Student: The target is chicken interferon type A3: CNHLRPQDATFSHDSLQLFRDMAPTLLQLCPQHNASCSFNDTILDTSNTRQADKTTHDILQHLFKILSSPSTPAHWNDSQRQSLLNRIHRYTQHLEQCLDSSDTRSRTRWPRNLHLTIKKHFSCLHTFLQDNDYSACAWEHVRLQARAWFLHIHNLTGNTRT

The starting minibinder is: DWIEFYLLLEKNKKSPKARPLYIKIIKAMIKVFSSFDDPISKEKAKILKEFEKKVDKYTKEQLQFIVSQALDKLSPEKFEEFMKIFNQ

Predicted structure:
């Protein structure tokens, strides 16, 4: 999708900045909590703009769910977290409108394996949080993994005009 | 730009050069935090110095996590100083 609204054009930068700012920094080596949730990000590589938009939408739906969880740490800035969630919601609504307006009604153009692989990764993150009692260290691993997902979205959305 | 630097780190996480890169970043961050006198910067420098002393005991993945935490939420002033030192 080509987005002409000013806030849509800077979505990935704004989201990364809000995401960085909302949580305090921990400088400690947390135990190896995230070893079972690795993800091969080369499967995200695509030159197909429609596939990139569908992949972005899928990732953002999962990020919205995890970042809106009531188990997010209380010391995260709630105003900045809500601002990030609002930006994700507006951007995903725009993607839905753009993808729905496409004359290509093929539902088989998006690889089902990619969708399921993304879903499995976020399910692993949820299980990781549960298994570690939603500790600050567990959330720090999840937060930094979520940052990696926002960086992938930046590549998927912002690369059209570098 | 800090986003472009984070993208560089993400692209290099599976490279055989990732471990030397992370060590270089840790050393640069120690210099950055040591150059500021506030108590928070002094504590971060102390923590990173302890990690550097034991750097050989950490896996590449553990160093990636430490680097990600050290670079996170840097003030513009500290990030500019980091980029100056890192690009030396």
């Amino acid at each position: 999708c080509n987005h002409l609204r000013p806030q849509d054009a800077t979505f990935s930068h704004d989201s990364l900045q809000l995401f960085r700012d909302m949580a305090p920094t921990l400088l400690q080596l947390c135990p190896q909590h995230n070893a079972s949730c690795s993800f091969n990000d080369t499967i995200l590589d695509t030159s197909n703009t429609r596939q990139a938009d569908k992949t972005t939408h899928d990732i953002l739906q999962h990020l919205f769910k995890i970042l809106s969880s009531p188990s997010t740490p209380a010391h995260w800035n709630d105003s900045q977290r809500q601002s990030l969630l609002n930006r994700i919601h507006r951007y995903t609504q725009h993607l839905e409108q753009c993808l729905d307006s496409s004359d290509t009604r093929s539902r088989t153009r998006w690889p089902r394996n990619l969708h399921l692989t993304i879903k499995k990764h976020f399910s692993c993150l949820h299980t990781f949080l549960q298994d570690n009692d939603y500790s600050a260290c567990a959330w720090e691993h999840v937060r930094l993994q979520a940052r990696a997902w926002f960086l992938h979205i930046h590549n998927l959305t912002g690369n059209t005009r570098t | 730009d800090w986003i472009e630097f984070y993208l560089l780190l993400e692209k290099n996480k599976k490279s055989p050069k990732a471990r030397p890169l992370y060590i270089k970043i840790i050393k640069a961050m120690i210099k950055v935090f040591s150059s500021f006198d506030d108590p928070i910067s002094k504590e971060k420098a102390k923590i990173l110095k302890e990690f550097e002393k034991k750097v050989d005991k950490y896996t590449k993945e553990q160093l990636q996590f430490i680097v990600s935490q050290a670079l996170d939420k840097l003030s513009p002033e500290k990030f500019e100083e980091f980029m100056k030192i890192f690009n030396q």

Tutor: All the structures and binding effects we discuss are computed predictions, and none is measured.

Student: The first candidate makes the changes L7M and K14Y. Binder L7, in helix 1, rests on target L151, while K14, in a loop, grazes target F39 and N40. What happens?

Tutor: The pair is predicted to be harmless, with no real gain, so the start remains the parent, the design we build on. M7 keeps target L151 and adds N155, while Y14 only brushes F39. Apparently that extra reach counts for little here.

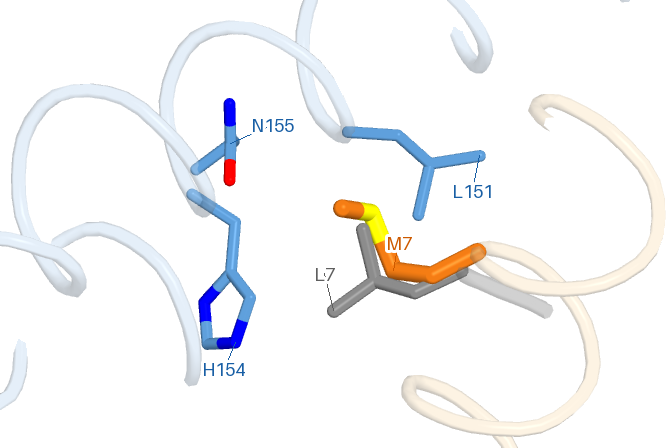
L7M beside target L151, H154 and N155, with the old side chain gray, the new one orange and target residues blue. The close-ups each come from a single predicted structure, whose polar contacts are dashed; the text follows the consensus of the predictions, so the two can differ.

Student: What about I66W and Q69W in helix 4? I66 touches target L29, and Q69 meets target L27 and hydrogen-bonds to the L26 backbone.

Tutor: Together they are predicted to be helpful, and this becomes the parent. W66 covers target L29 and C30. W69 keeps the backbone bond and lies against target T25, L27, E140 and L144. The large rings probably bury more surface, though this candidate cannot separate their contributions.

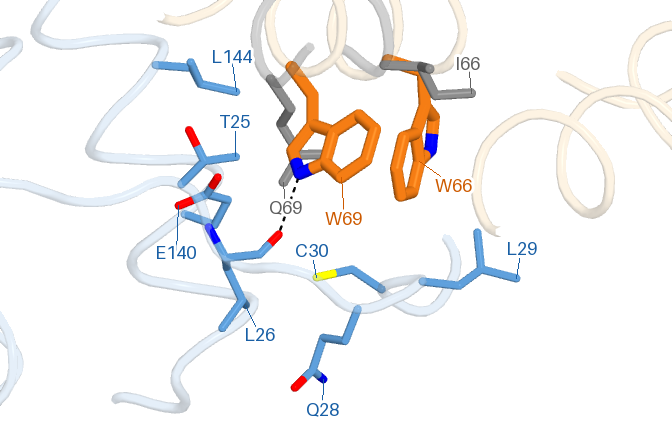
I66W and Q69W among target T25, L26, L29, C30, E140 and L144.

Student: And I47L with S68N? I47, in helix 3, lies along target L27, Q28 and L29. S68, in helix 4, touches target L144 and has a backbone hydrogen bond with R147.

Tutor: That is predicted to be slightly harmful, so the parent stays. L47 has the same neighbors, and N68 touches target L144 and hydrogen-bonds to R147. The cost may lie elsewhere, since binder W66 loses target C30, and binder W69 and D72 lose target T25.

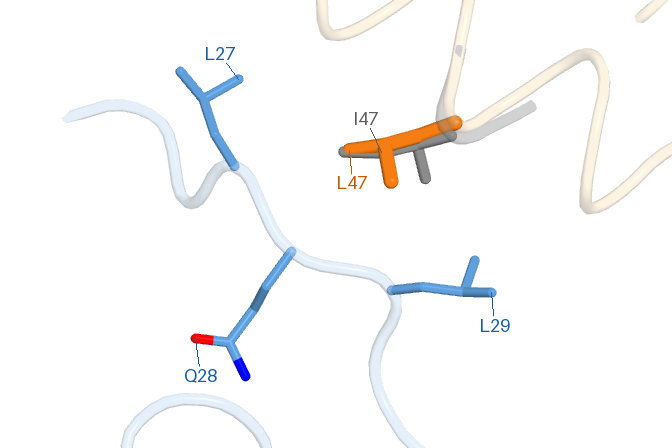
I47L beside target L27, Q28 and L29.

Student: Next come K13I and K73W. K13, in helix 1, forms a salt bridge with target D41. K73, in helix 4, bonds to the backbone of target R20 and A23 and touches P24, but sits near the positive R143.

Tutor: These changes are predicted to be harmful and are dropped. I13 has no lasting target contact, and W73 only skims target T25, L26 and L27. Losing the lysines' polar interactions is a plausible cause, with either change possibly responsible.

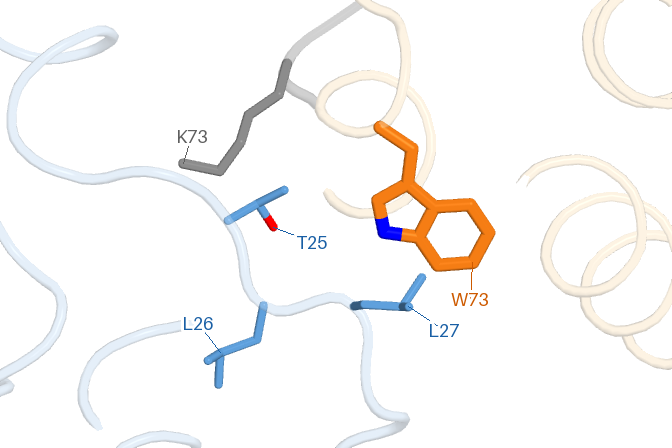
K73W near target T25, L26 and L27, with the old binder laid onto the new pose.

Student: How about L7M with E10V, both in helix 1? In this parent L7 touches target L151 and N155. E10 meets target A148 and H152, close to the similarly charged D41.

Tutor: The combination is predicted to be harmless but no better, leaving the parent in place. M7 retains only target N155, and V10 touches D41. Any relief from charge repulsion may be offset by lost packing against the target helix.

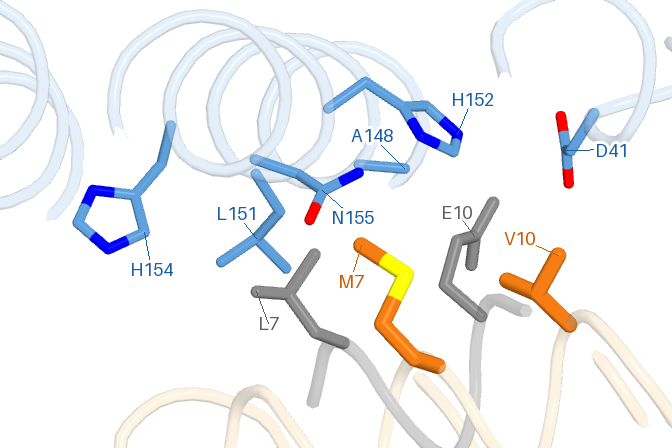
L7M and E10V with target D41, A148, L151, H152 and N155.

Student: What does K78Q do? K78, in helix 5, makes no steady contact with the target.

Tutor: It is predicted to be harmful, so we keep the lysine. Q78 makes no steady contact either, but the pose shifts, and binder K44 and I47 lose target L27. Local contacts don't explain why.

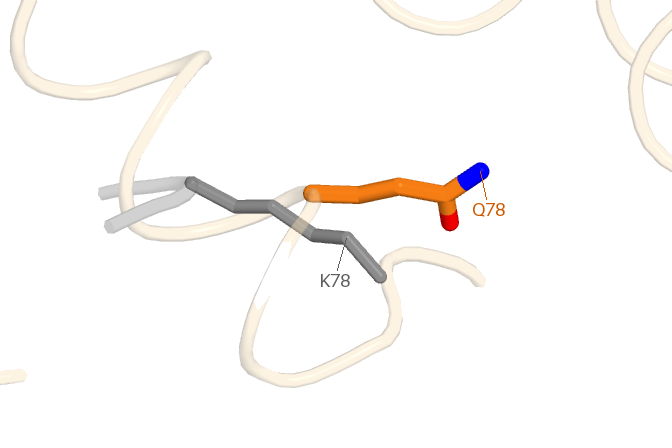
K78Q, with no target residue close enough to be drawn.

Student: And K44Q with E61Q? K44, in helix 3, leans on target L27, and E61, in helix 4, just reaches target S36.

Tutor: This candidate is predicted to be very harmful and is set aside. Q44 still touches target L27 and even bonds to its backbone, while Q61 has no stable partner. Binder I47 loses target L27 and Q28, and binder F65 loses E140, but the contacts hardly account for so large a drop.

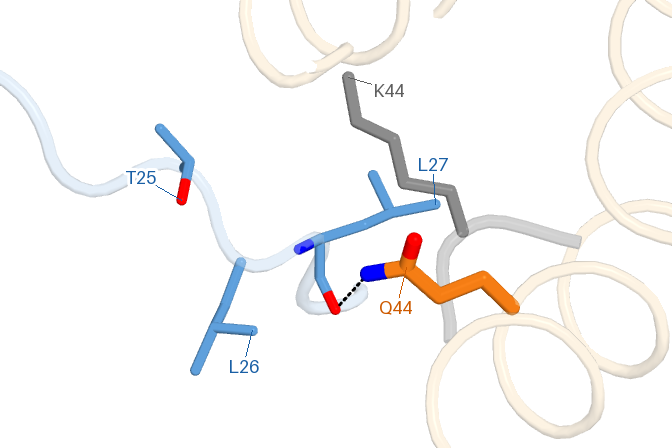
K44Q beside target T25, L26 and L27.

Student: What about I47L alone, replacing the isoleucine that lies along target L27, Q28 and L29?

Tutor: Alone it is predicted to be very harmful, so I47 stays. L47 keeps target Q28 and L29 but loses L27, and binder W66 again loses C30. Leucine's different branching may fit this loop less well. The penalty is only slight alongside S68N, so it seems to depend on context.

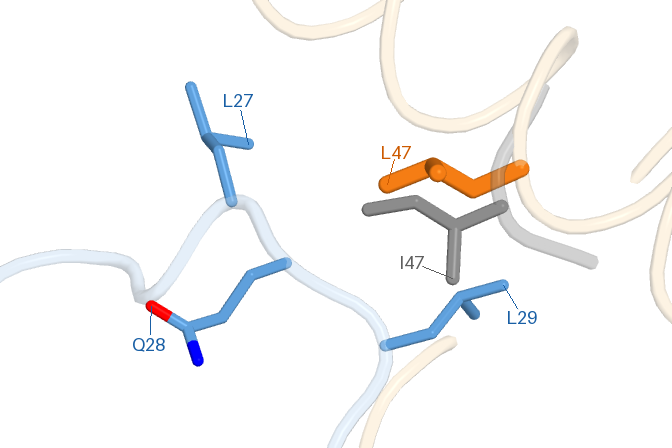
I47L near target L27, Q28 and L29.

Student: Then there is W69Q. W69 contacts target T25, L27, E140 and L144 and bonds to the L26 backbone.

Tutor: Restoring glutamine is predicted to be helpful, giving a new parent. Q69 now sits against target L29, C30 and E140 and hydrogen-bonds to the C30 backbone. A slimmer, polar side chain may suit the loop better with W66 nearby. This parent differs from the start only by I66W, which isolates that change as beneficial.

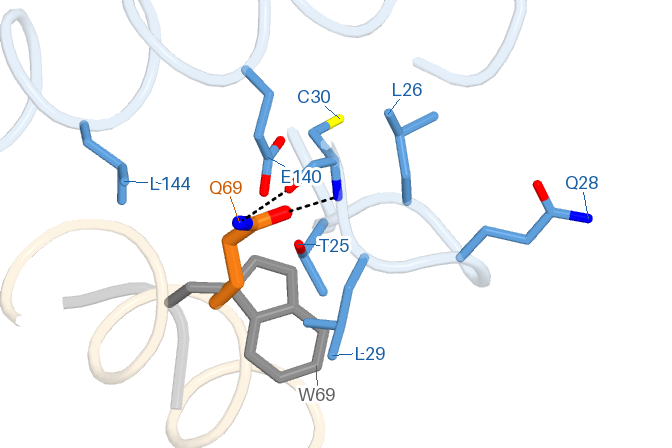
W69Q among target T25, L26, L29, C30, E140 and L144.

Student: What of L7M with S68Q? Here L7 touches target L151, and S68 touches target L144.

Tutor: They are predicted to be slightly helpful, and both carry forward. M7 spans target L151, H154 and N155, while Q68 keeps L144 and hydrogen-bonds to R147. Longer reach may help at either site. L7M brings no gain in its other pairings, which hints at Q68, but neither change is isolated.

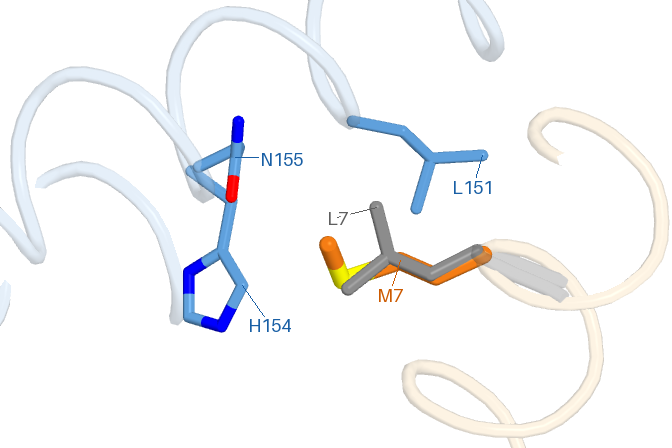
L7M against target L151, H154 and N155.

Student: How do Q62T and Q69I fare? Q62, in helix 4, touches target Q32 and shares a backbone hydrogen bond with it. Q69 meets target L29 and E140 and bonds to C30.

Tutor: They are predicted to be harmless, without improving on the parent, which stays. Both hydrogen bonds go, but T62 still touches target Q32, and I69 meets E140 and L144. Nonpolar packing may make up the difference.

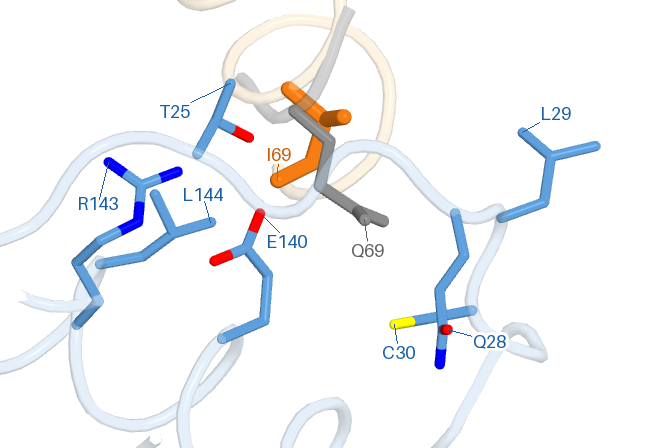
Q69I with target L29, C30, E140 and L144.

Student: And K73S? In this parent, K73 hydrogen-bonds to target T25 and the backbone of L26 and Q28, and rests against Q28 and L29.

Tutor: The change is predicted to be harmless, about level with the parent, and is not adopted. S73 only grazes target T25, while binder Q69 gains a hydrogen bond to E140. The lysine's bonds seem dispensable here, which cautions against blaming their loss for the result of K13I with K73W.

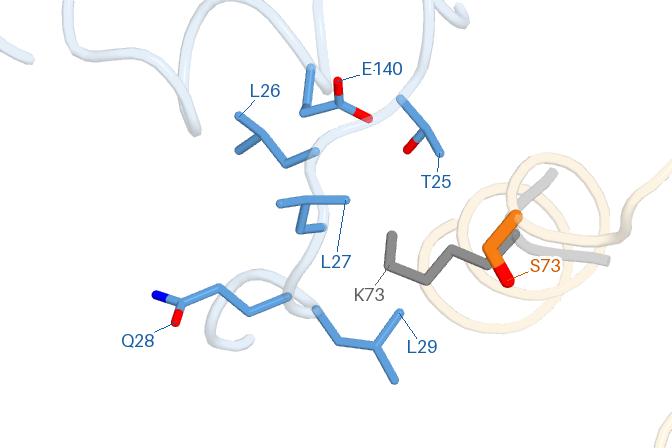
K73S near target T25, L26, Q28 and L29.

Student: What about K14G with Q68N? K14 now bonds to the backbone of target F39, and Q68 touches target L144 and bonds to R147.

Tutor: That pair is predicted to be very harmful, and the parent stands. G14 has no steady contact, and N68 keeps the bond to target R147 but loses L144. Glycine may loosen the binder's loop, or asparagine may be too short, although it does reach L144 in an earlier candidate.

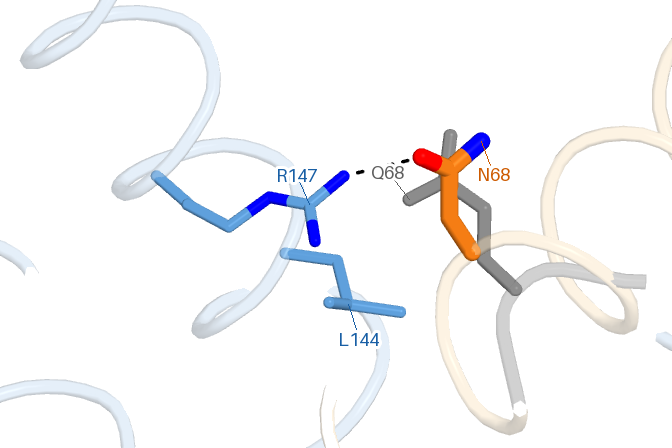
Q68N beside target L144 and R147.

Student: And M7Q, where M7 lies across target L151, H154 and N155?

Tutor: It is predicted to be very harmful, so M7 stays. Q7 hydrogen-bonds to target N155 but gives up the packing. Since leucine and methionine both serve here, the site probably favors a nonpolar side chain.

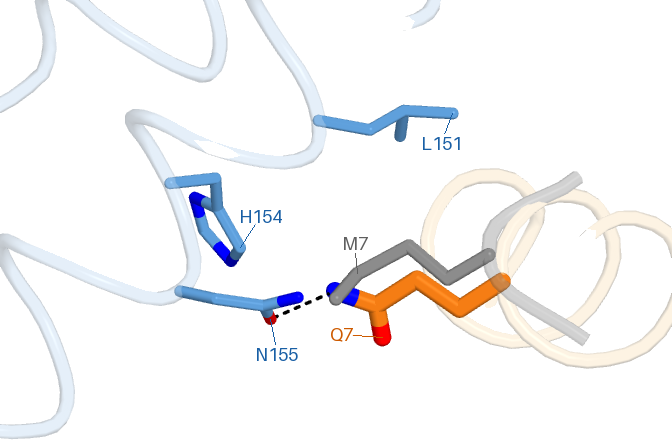
M7Q beside target L151, H154 and N155.

Student: Which design comes out best overall?

Tutor: The one carrying L7M, I66W and S68Q, which ranks far above the start and has a confidently predicted interface: DWIEFYMLLEKNKKSPKARPLYIKIIKAMIKVFSSFDDPISKEKAKILKEFEKKVDKYTKEQLQFWVQQALDKLSPEKFEEFMKIFNQ

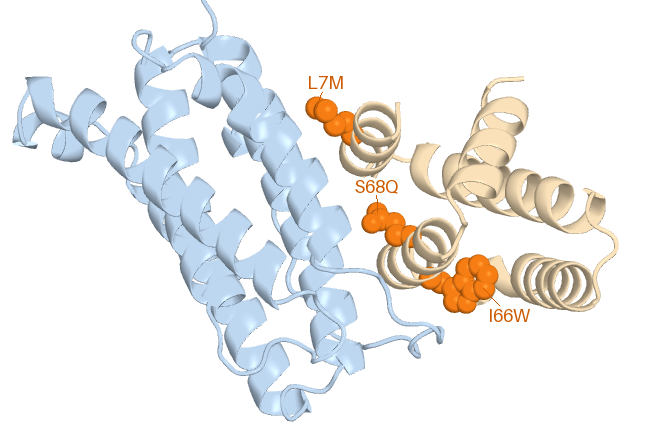
The final complex, with the target pale blue, the binder pale orange and side chains that differ from the start as orange spheres.

Student: So what does this target want from a binder?

Tutor: The predictions favor an interface carried by binder helices 1 and 4. In helix 1, W2 and I3 cover target L16, and Y6 and M7 cover L151. Of these only position 7 is varied, and it prefers a nonpolar side chain.

In helix 4, they favor tryptophan at 66 against target L29, and perhaps glutamine at 68, reaching L144 and R147. Glutamine beats tryptophan at 69, where isoleucine is tolerated alongside Q62T, and 73 accepts serine. Binder F65 lies against target C30, H141 and L144, and binder D72 forms salt bridges with R143 and R147, though neither is varied.

In the binder, the predictions argue against glutamine at 7 or 78 and leucine at 47, even though 47 and 78 lie outside the final interface. They also disfavor K13I with K73W, K44Q with E61Q, and K14G with Q68N. Above all, they give no reason to trade good nonpolar packing for an added hydrogen bond.